The target is glycine cleavage system protein H from Clostridia.

Target sequence: MTEHTVLDGYFYTKDDTWVRKTETGSIRFGITDYAQQKLKRIEYLSLPDVGEKVGQFEALGEIESMKAVSELISPLTGQVKAVNGQATDTPSLVNQRPFETGWLLELDCEDFGAQTRALMDAAAYRAYRGQ

Starting nanobody, numbered sequentially along the chain: QVQLVESGGGLVQAGGSLRLSCAASGSISNIYRMGWYRQAPGKQRELVAVIAVGGVTRYADSVEGRSTISSDNAKNTVYLQLSSLKPEDTAVYYCNALVYNPDGPFSHSQYWGQGTQVTVSS

The two are predicted to dock like this:
Amino acid sequence: MTEHTVLDGYFYTKDDTWVRKTETGSIRFGITDYAQQKLKRIEYLSLPDVGEKVGQFEALGEIESMKAVSELISPLTGQVKAVNGQATDTPSLVNQRPFETGWLLELDCEDFGAQTRALMDAAAYRAYRGQ
Amino acid sequence: QVQLVESGGGLVQAGGSLRLSCAASGSISNIYRMGWYRQAPGKQRELVAVIAVGGVTRYADSVEGRSTISSDNAKNTVYLQLSSLKPEDTAVYYCNALVYNPDGPFSHSQYWGQGTQVTVSS
């Protein structure tokens, strides 16, 4: 099994996304190191606009890699606060630094604690992906 | 594969109530969201309500305050209680499930039931 990075303190989905709370209280969302490895080069991201509402486990956009176009599923219910323009302009940042400069969206998320009940912590995600 | 079977539709007078049920069967262990959508003649299918594993719900504005989605995890069944029904609620109501497939990233499927007719008479 190829090793991939999983960060403690983040939450994860079975669709291979991560979330973390930022210092300002908003929630940042991206794809995992496992996902970017399996997708290979990311070529295009279709993401919602600032102000749009998204629902937990509902489609919010698309991610296009050299291998396929896939539907991105939101990890949380919330309102889009920011979109990472660097990632949309240069999608290879998602491959290079999926947890840092390769983030996708920030969300204003009410009741984040309750919503994490449907998510995995790092240990659970490592077990899910065979680490 | 997942099969979804709706029940509880029918004819009801305006102001009345109805409870829709959706039972899931098959390969159900990876269902992460279930919900209800509806489609009136000549209109696009629209969200009514969803419930995620873990219990978080979301409602369309048109039914908020008049609907409750709930689940019975032991029966793999979700319910939609509609009250204060209006003629505008007349539609075919479809159950939907989102299922994750662990084979690789973004490997998920949505499943749909056949629909159940709700008709609200004035």

Every structure and binding outcome here comes from computation rather than experiment.

Q: Would the Y32W variant be a stronger or a weaker candidate for binding the target?

A: Stronger, the prediction says. In the binder's CDR1, Y32 rests against target K14 and F57. Tryptophan keeps both and also reaches target D15 and I73, plausibly because its larger ring covers more surface. Binder S107 gains a backbone hydrogen bond to target D15 as well. This variant becomes the baseline.

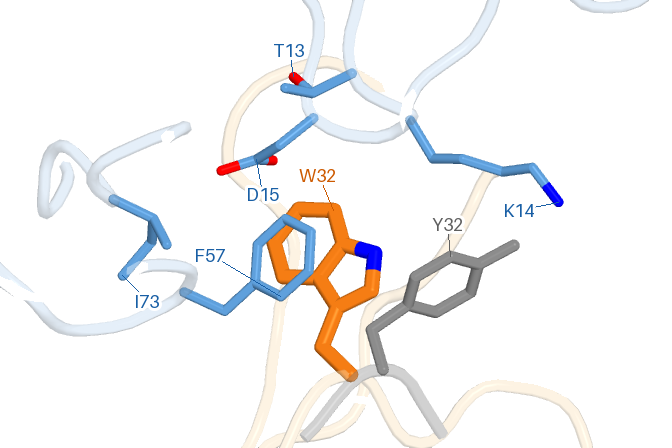
Y32W near target K14, D15, F57 and I73, with the old side chain gray, the new one orange and target residues blue. Each close-up shows one of several predicted models, with close polar atoms joined by dashes; the text follows the consensus of the predictions, so the two can differ.

Q: True or false: V56T+F106L would outperform the baseline in binding the target.

A: False, it is predicted to underperform badly. Binder V56, in CDR2, touches target Q115, while F106, in CDR3, sits in a largely hydrophobic pocket lined by target I31, A35, L39, I63 and L72. The variant cannot be placed reliably, so there are no new contacts to blame on either substitution. Both are dropped.

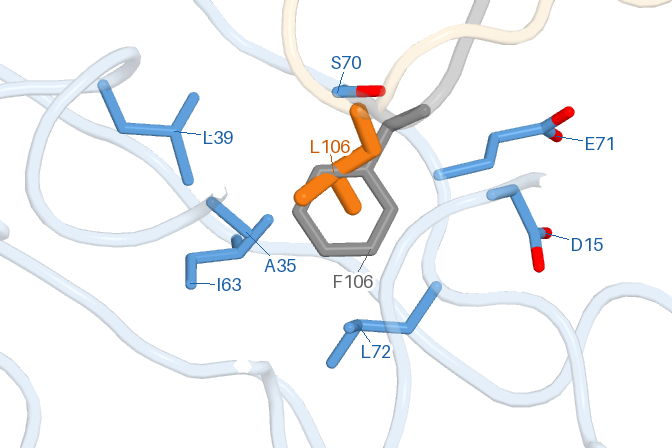
F106L with target A35, L39, I63, S70 and L72.

Q: What happens to binding if we go with H108Y?

A: Predicted binding gets much weaker. H108, in the binder's CDR3, lies against target E71 and I73. Tyrosine may be too bulky there, but with no trustworthy model of the complex, that is a guess. Histidine stays.

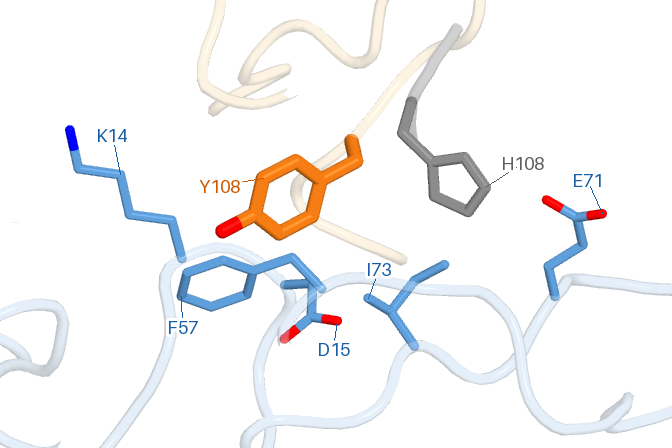
H108Y alongside target D15, E71 and I73.

Q: Is G104L+F106L a stronger or a weaker candidate?

A: Stronger, according to the model. Binder position 104, in CDR3, only grazes the target as either residue. L106 touches less of the pocket than phenylalanine did, but keeps target I31, L39 and S70 and makes a backbone-to-backbone hydrogen bond with target D15. Leucine evidently can fit this greasy site, though the contacts do not explain the gain. Both substitutions enter the baseline.

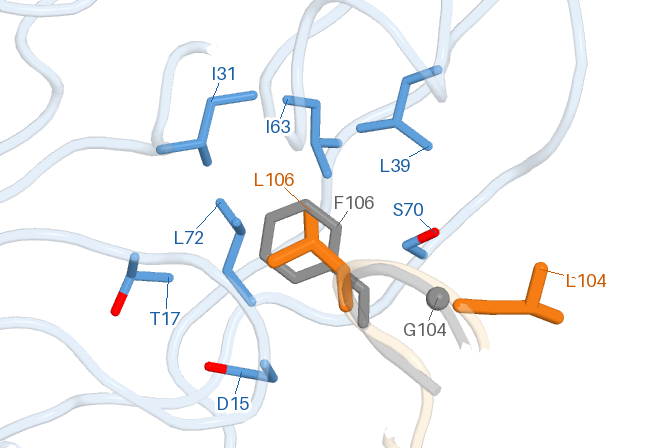
G104L+F106L, shown with target D15, I31, L39, I63 and S70.

Q: True or false: V53I+L104S would beat the baseline.

A: False, the two are expected to roughly tie. In the binder's CDR2, isoleucine at 53 turns a glancing contact with target A118 into a firmer one. Serine at 104 merely brushes target D16 and R129, as leucine did. Both positions seem peripheral, and the baseline stands.

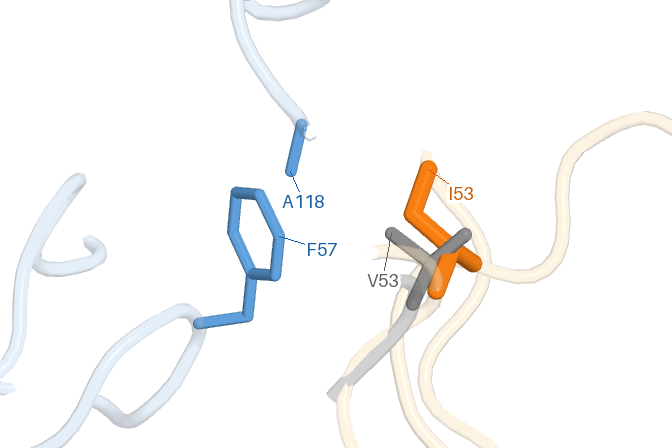
V53I near target F57 and A118.

Q: What does L98I+L106Y do to binding?

A: It is computed to fall sharply. Binder L98, in CDR3, leans on target F57 and I73, and L106 occupies the pocket. No dependable arrangement emerges for the variant. Burying tyrosine's hydroxyl among hydrophobic side chains could be costly, but so could branching next to the backbone at 98. Neither is kept.

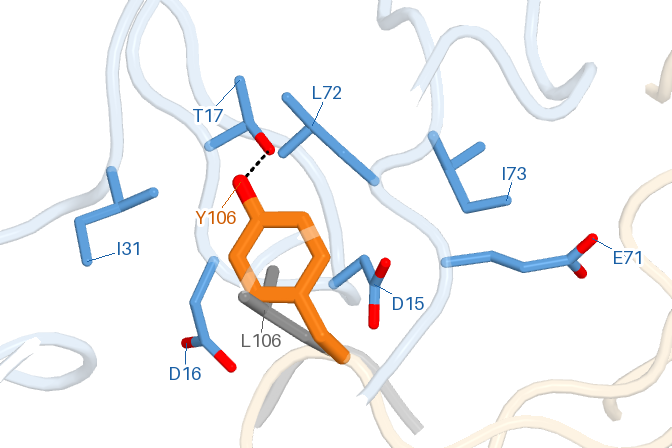
L106Y with target D15, D16, I31 and L72.

Q: Would V50A+V56T+Y100P+L104G make a stronger or a weaker candidate?

A: Stronger, the calculation suggests. In the binder's CDR2, A50 gives up a marginal contact and T56 meets target Q115 as valine did. In CDR3, P100 stays against target K14 without tyrosine's hydrogen bond, and G104 remains at the edge. Binder R33 gains a salt bridge with target E58. Proline may steady the loop, but no substitution can be credited alone, and all four join the baseline.

This design contains the V56T+F106L pair that fared poorly in round 2 and differs from that variant only by V50A+Y100P, so context appears to matter greatly.

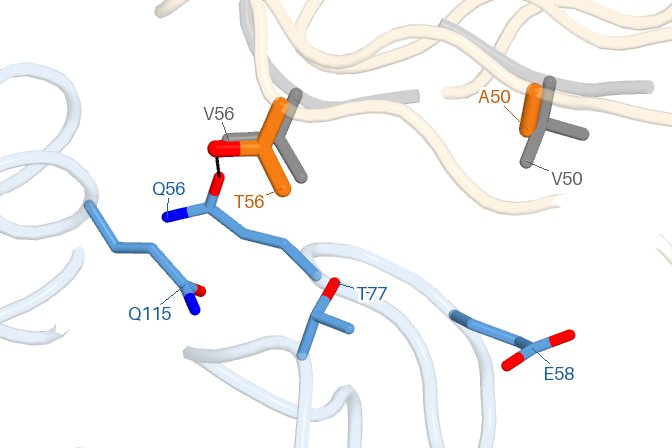
V50A+V56T with target Q56, E58, T77 and Q115.

Q: True or false: A52L+P105V would improve on the baseline.

A: False, it should bind far less well by this prediction. Binder A52, in CDR2, fits against target Q56 and F57, whereas leucine keeps only Q56. Valine at 105 retains proline's contacts with the target helix at A35, K38 and L39 and adds D16 and Y34, yet binder T56 loses target Q115. Crowding at 52 or a looser CDR3 could be responsible. The pair is discarded.

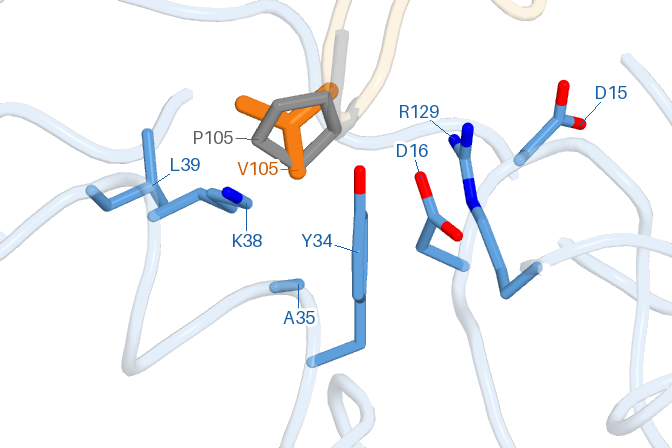
P105V beside target Y34, A35, K38 and L39.

Q: What happens to binding with L106K?

A: The model has it weakening greatly. Binder L106 nestles among target I31, L39, S70 and L72. Lysine leaves those partners and forms a salt bridge with target D15, and the nanobody docks differently. This lone substitution suggests that the pocket disfavors a charge, and that an ion pair cannot replace hydrophobic burial. Leucine stays.

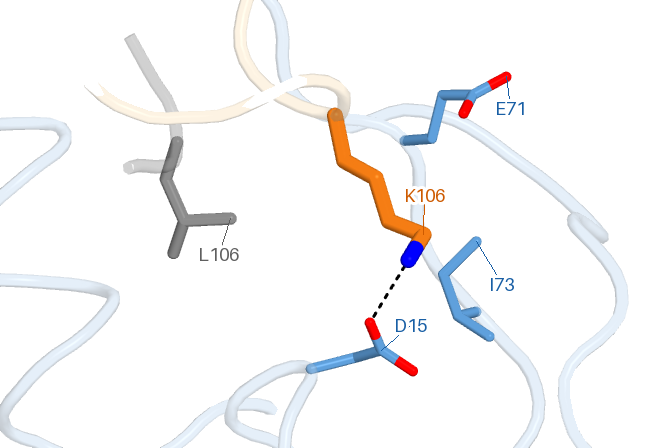
L106K with target D15, E71 and I73, the old binder laid onto the new pose.

Q: Is G54R+T56S the stronger candidate or the weaker one?

A: Much weaker, as modelled. In the binder's CDR2, G54 skims target A118 and T56 touches target Q115. The variant finds no convincing placement. Arginine may crowd this helix, or serine may offer it too little surface. The baseline is unchanged.

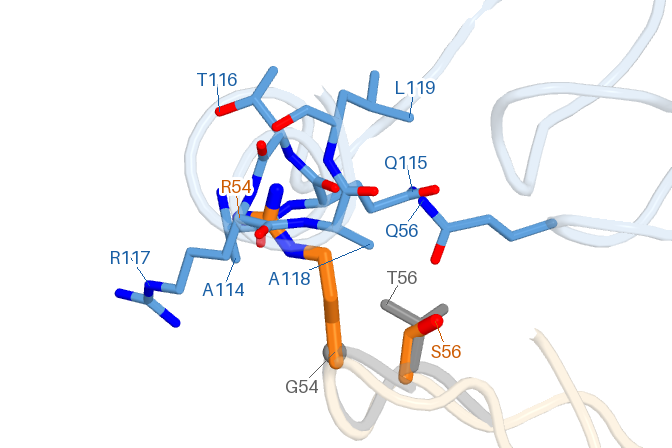
G54R+T56S near target Q115, R117 and A118, the variant laid onto the earlier design's pose.

Q: True or false: R33P+G104S would outperform the baseline.

A: False, it is predicted to trail by a wide margin. Binder R33, in CDR1, lies along target F57 and pairs with target E58, while proline keeps only F57. Binder L106 also loses its backbone bond to target D15. Serine at 104 stays peripheral and was tolerated in round 5, so R33P is the likelier cause. Neither is carried forward.

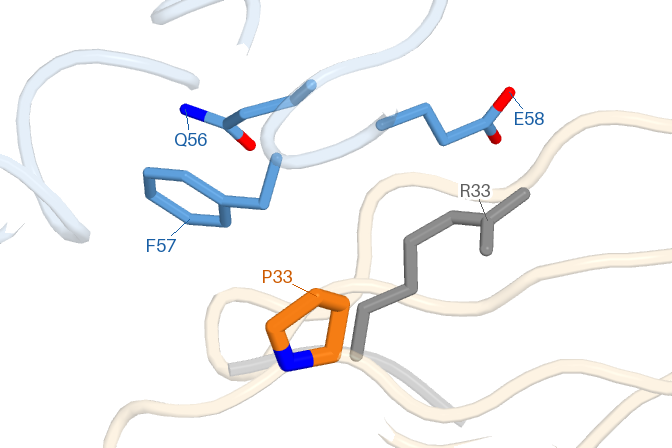
R33P beside target Q56, F57 and E58.

Q: How does binding respond to W32L+A52F?

A: It is expected to drop steeply. Binder L32 keeps target K14 and F57 but loses tryptophan's reach to T13 and D15. F52 touches target Q56 and F57 as alanine did, yet binder R33 loses both target F57 and E58. The added ring may displace that arginine, although the smaller residue at 32 could contribute. Both are dropped.

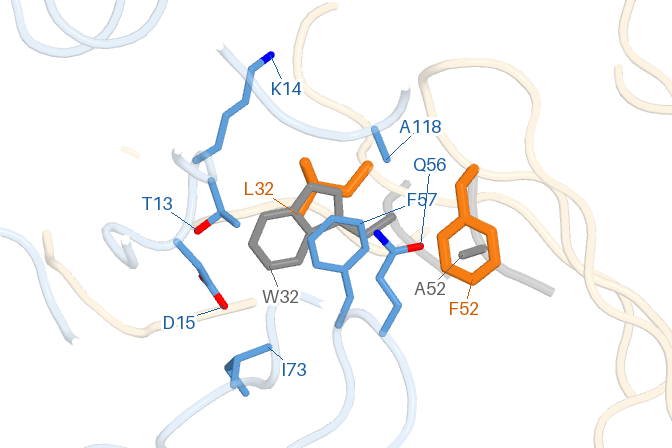
W32L+A52F with target T13, K14, D15, Q56 and F57.

Q: Would W32P+R58T be a stronger or a weaker candidate?

A: Weaker, it seems from the model. Binder P32 retains only target F57, giving up T13, K14 and D15. In CDR2, binder R58 had a salt bridge with target E58, whereas the shorter threonine hydrogen-bonds to target T77 instead. New backbone bonds from CDR3 apparently do not make up the losses, and the baseline holds.

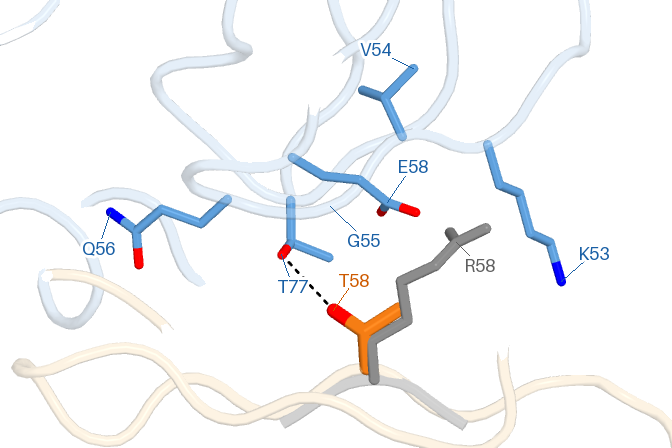
R58T with target V54, G55, E58 and T77.

Q: True or false: W32Y+R58Q would outperform the baseline.

A: True, it is predicted to do so. Binder Y32 rests on target K14 and F57 and hydrogen-bonds to K14's backbone. Binder Q58 touches target G55 and trades the salt bridge with target E58 for a hydrogen bond. Binder R33 also loses its salt bridge but bonds to the backbone of target Q56, while binder G104 and L106 make backbone bonds to target R129 and D16. Well-placed neutral partners seem to serve here, though the two effects cannot be separated. Both enter the baseline.

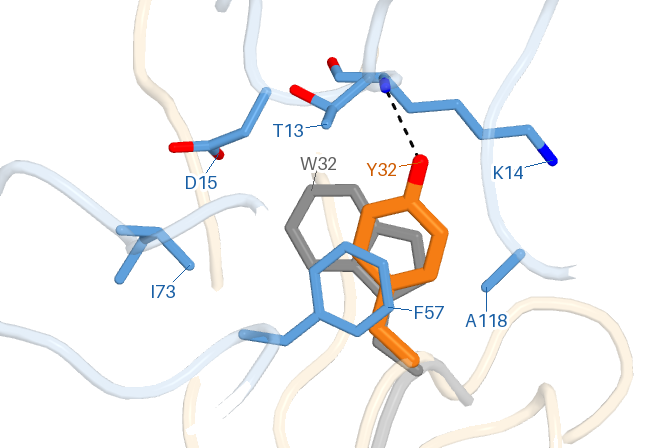
W32Y among target T13, K14, D15 and F57.

Q: What happens to binding if we go with P100E+H108S?

A: Computed binding gets far weaker. Binder P100 touches target K14, and H108 lies against target E71 and I73, hydrogen-bonding to E71. The variant's position is too uncertain to read. Glutamate might loosen the loop or be repelled by target D15, and serine may be too short to replace histidine. Neither is kept.

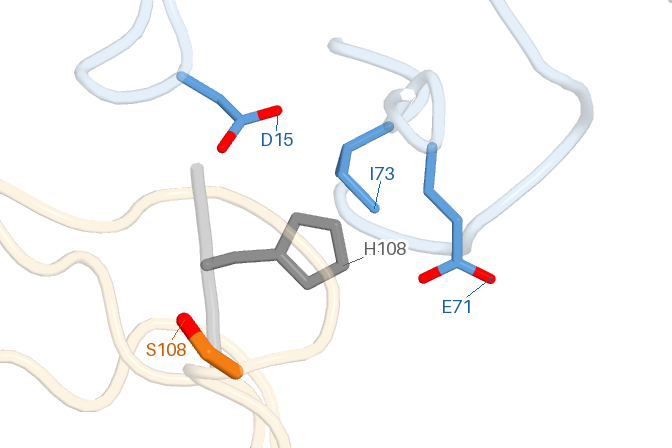
H108S near target D15, E71 and I73, the variant laid onto the earlier design's pose.

Q: Which design comes out on top?

A: The round 14 design, which amounts to V50A+V56T+R58Q+Y100P+F106L. It is predicted to bind far better than the start, with a confidently modelled interface.

Final sequence: QVQLVESGGGLVQAGGSLRLSCAASGSISNIYRMGWYRQAPGKQRELVAAIAVGGTTQYADSVEGRSTISSDNAKNTVYLQLSSLKPEDTAVYYCNALVPNPDGPLSHSQYWGQGTQVTVSS

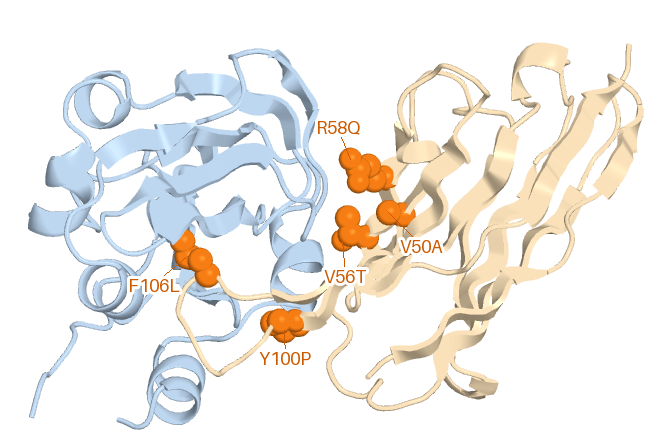
The final complex, target pale blue and binder pale orange, with side chains that differ from the start as orange spheres.

Q: What does this target want from a binder?

A: The predictions favor a hydrophobic anchor at binder 106, leucine or phenylalanine, in the pocket around target I31, L39 and I63. They favor keeping binder P105 against the adjoining helix and H108 beside target E71 and I73.

Around target K14 and F57, they favor an aromatic residue at binder 32, arginine at 33 and a small residue at 52. Target E58 seems suited by a long polar side chain at binder 58, which need not be charged. Binder 53 and 104 look more permissive.

The clearest things to avoid are lysine at 106 and tyrosine at 108, each predicted to be very damaging alone. Bulk at 52 or 54, proline at 32 or 33, and tyrosine at 106 also look unfavorable, though each was tried only alongside another substitution.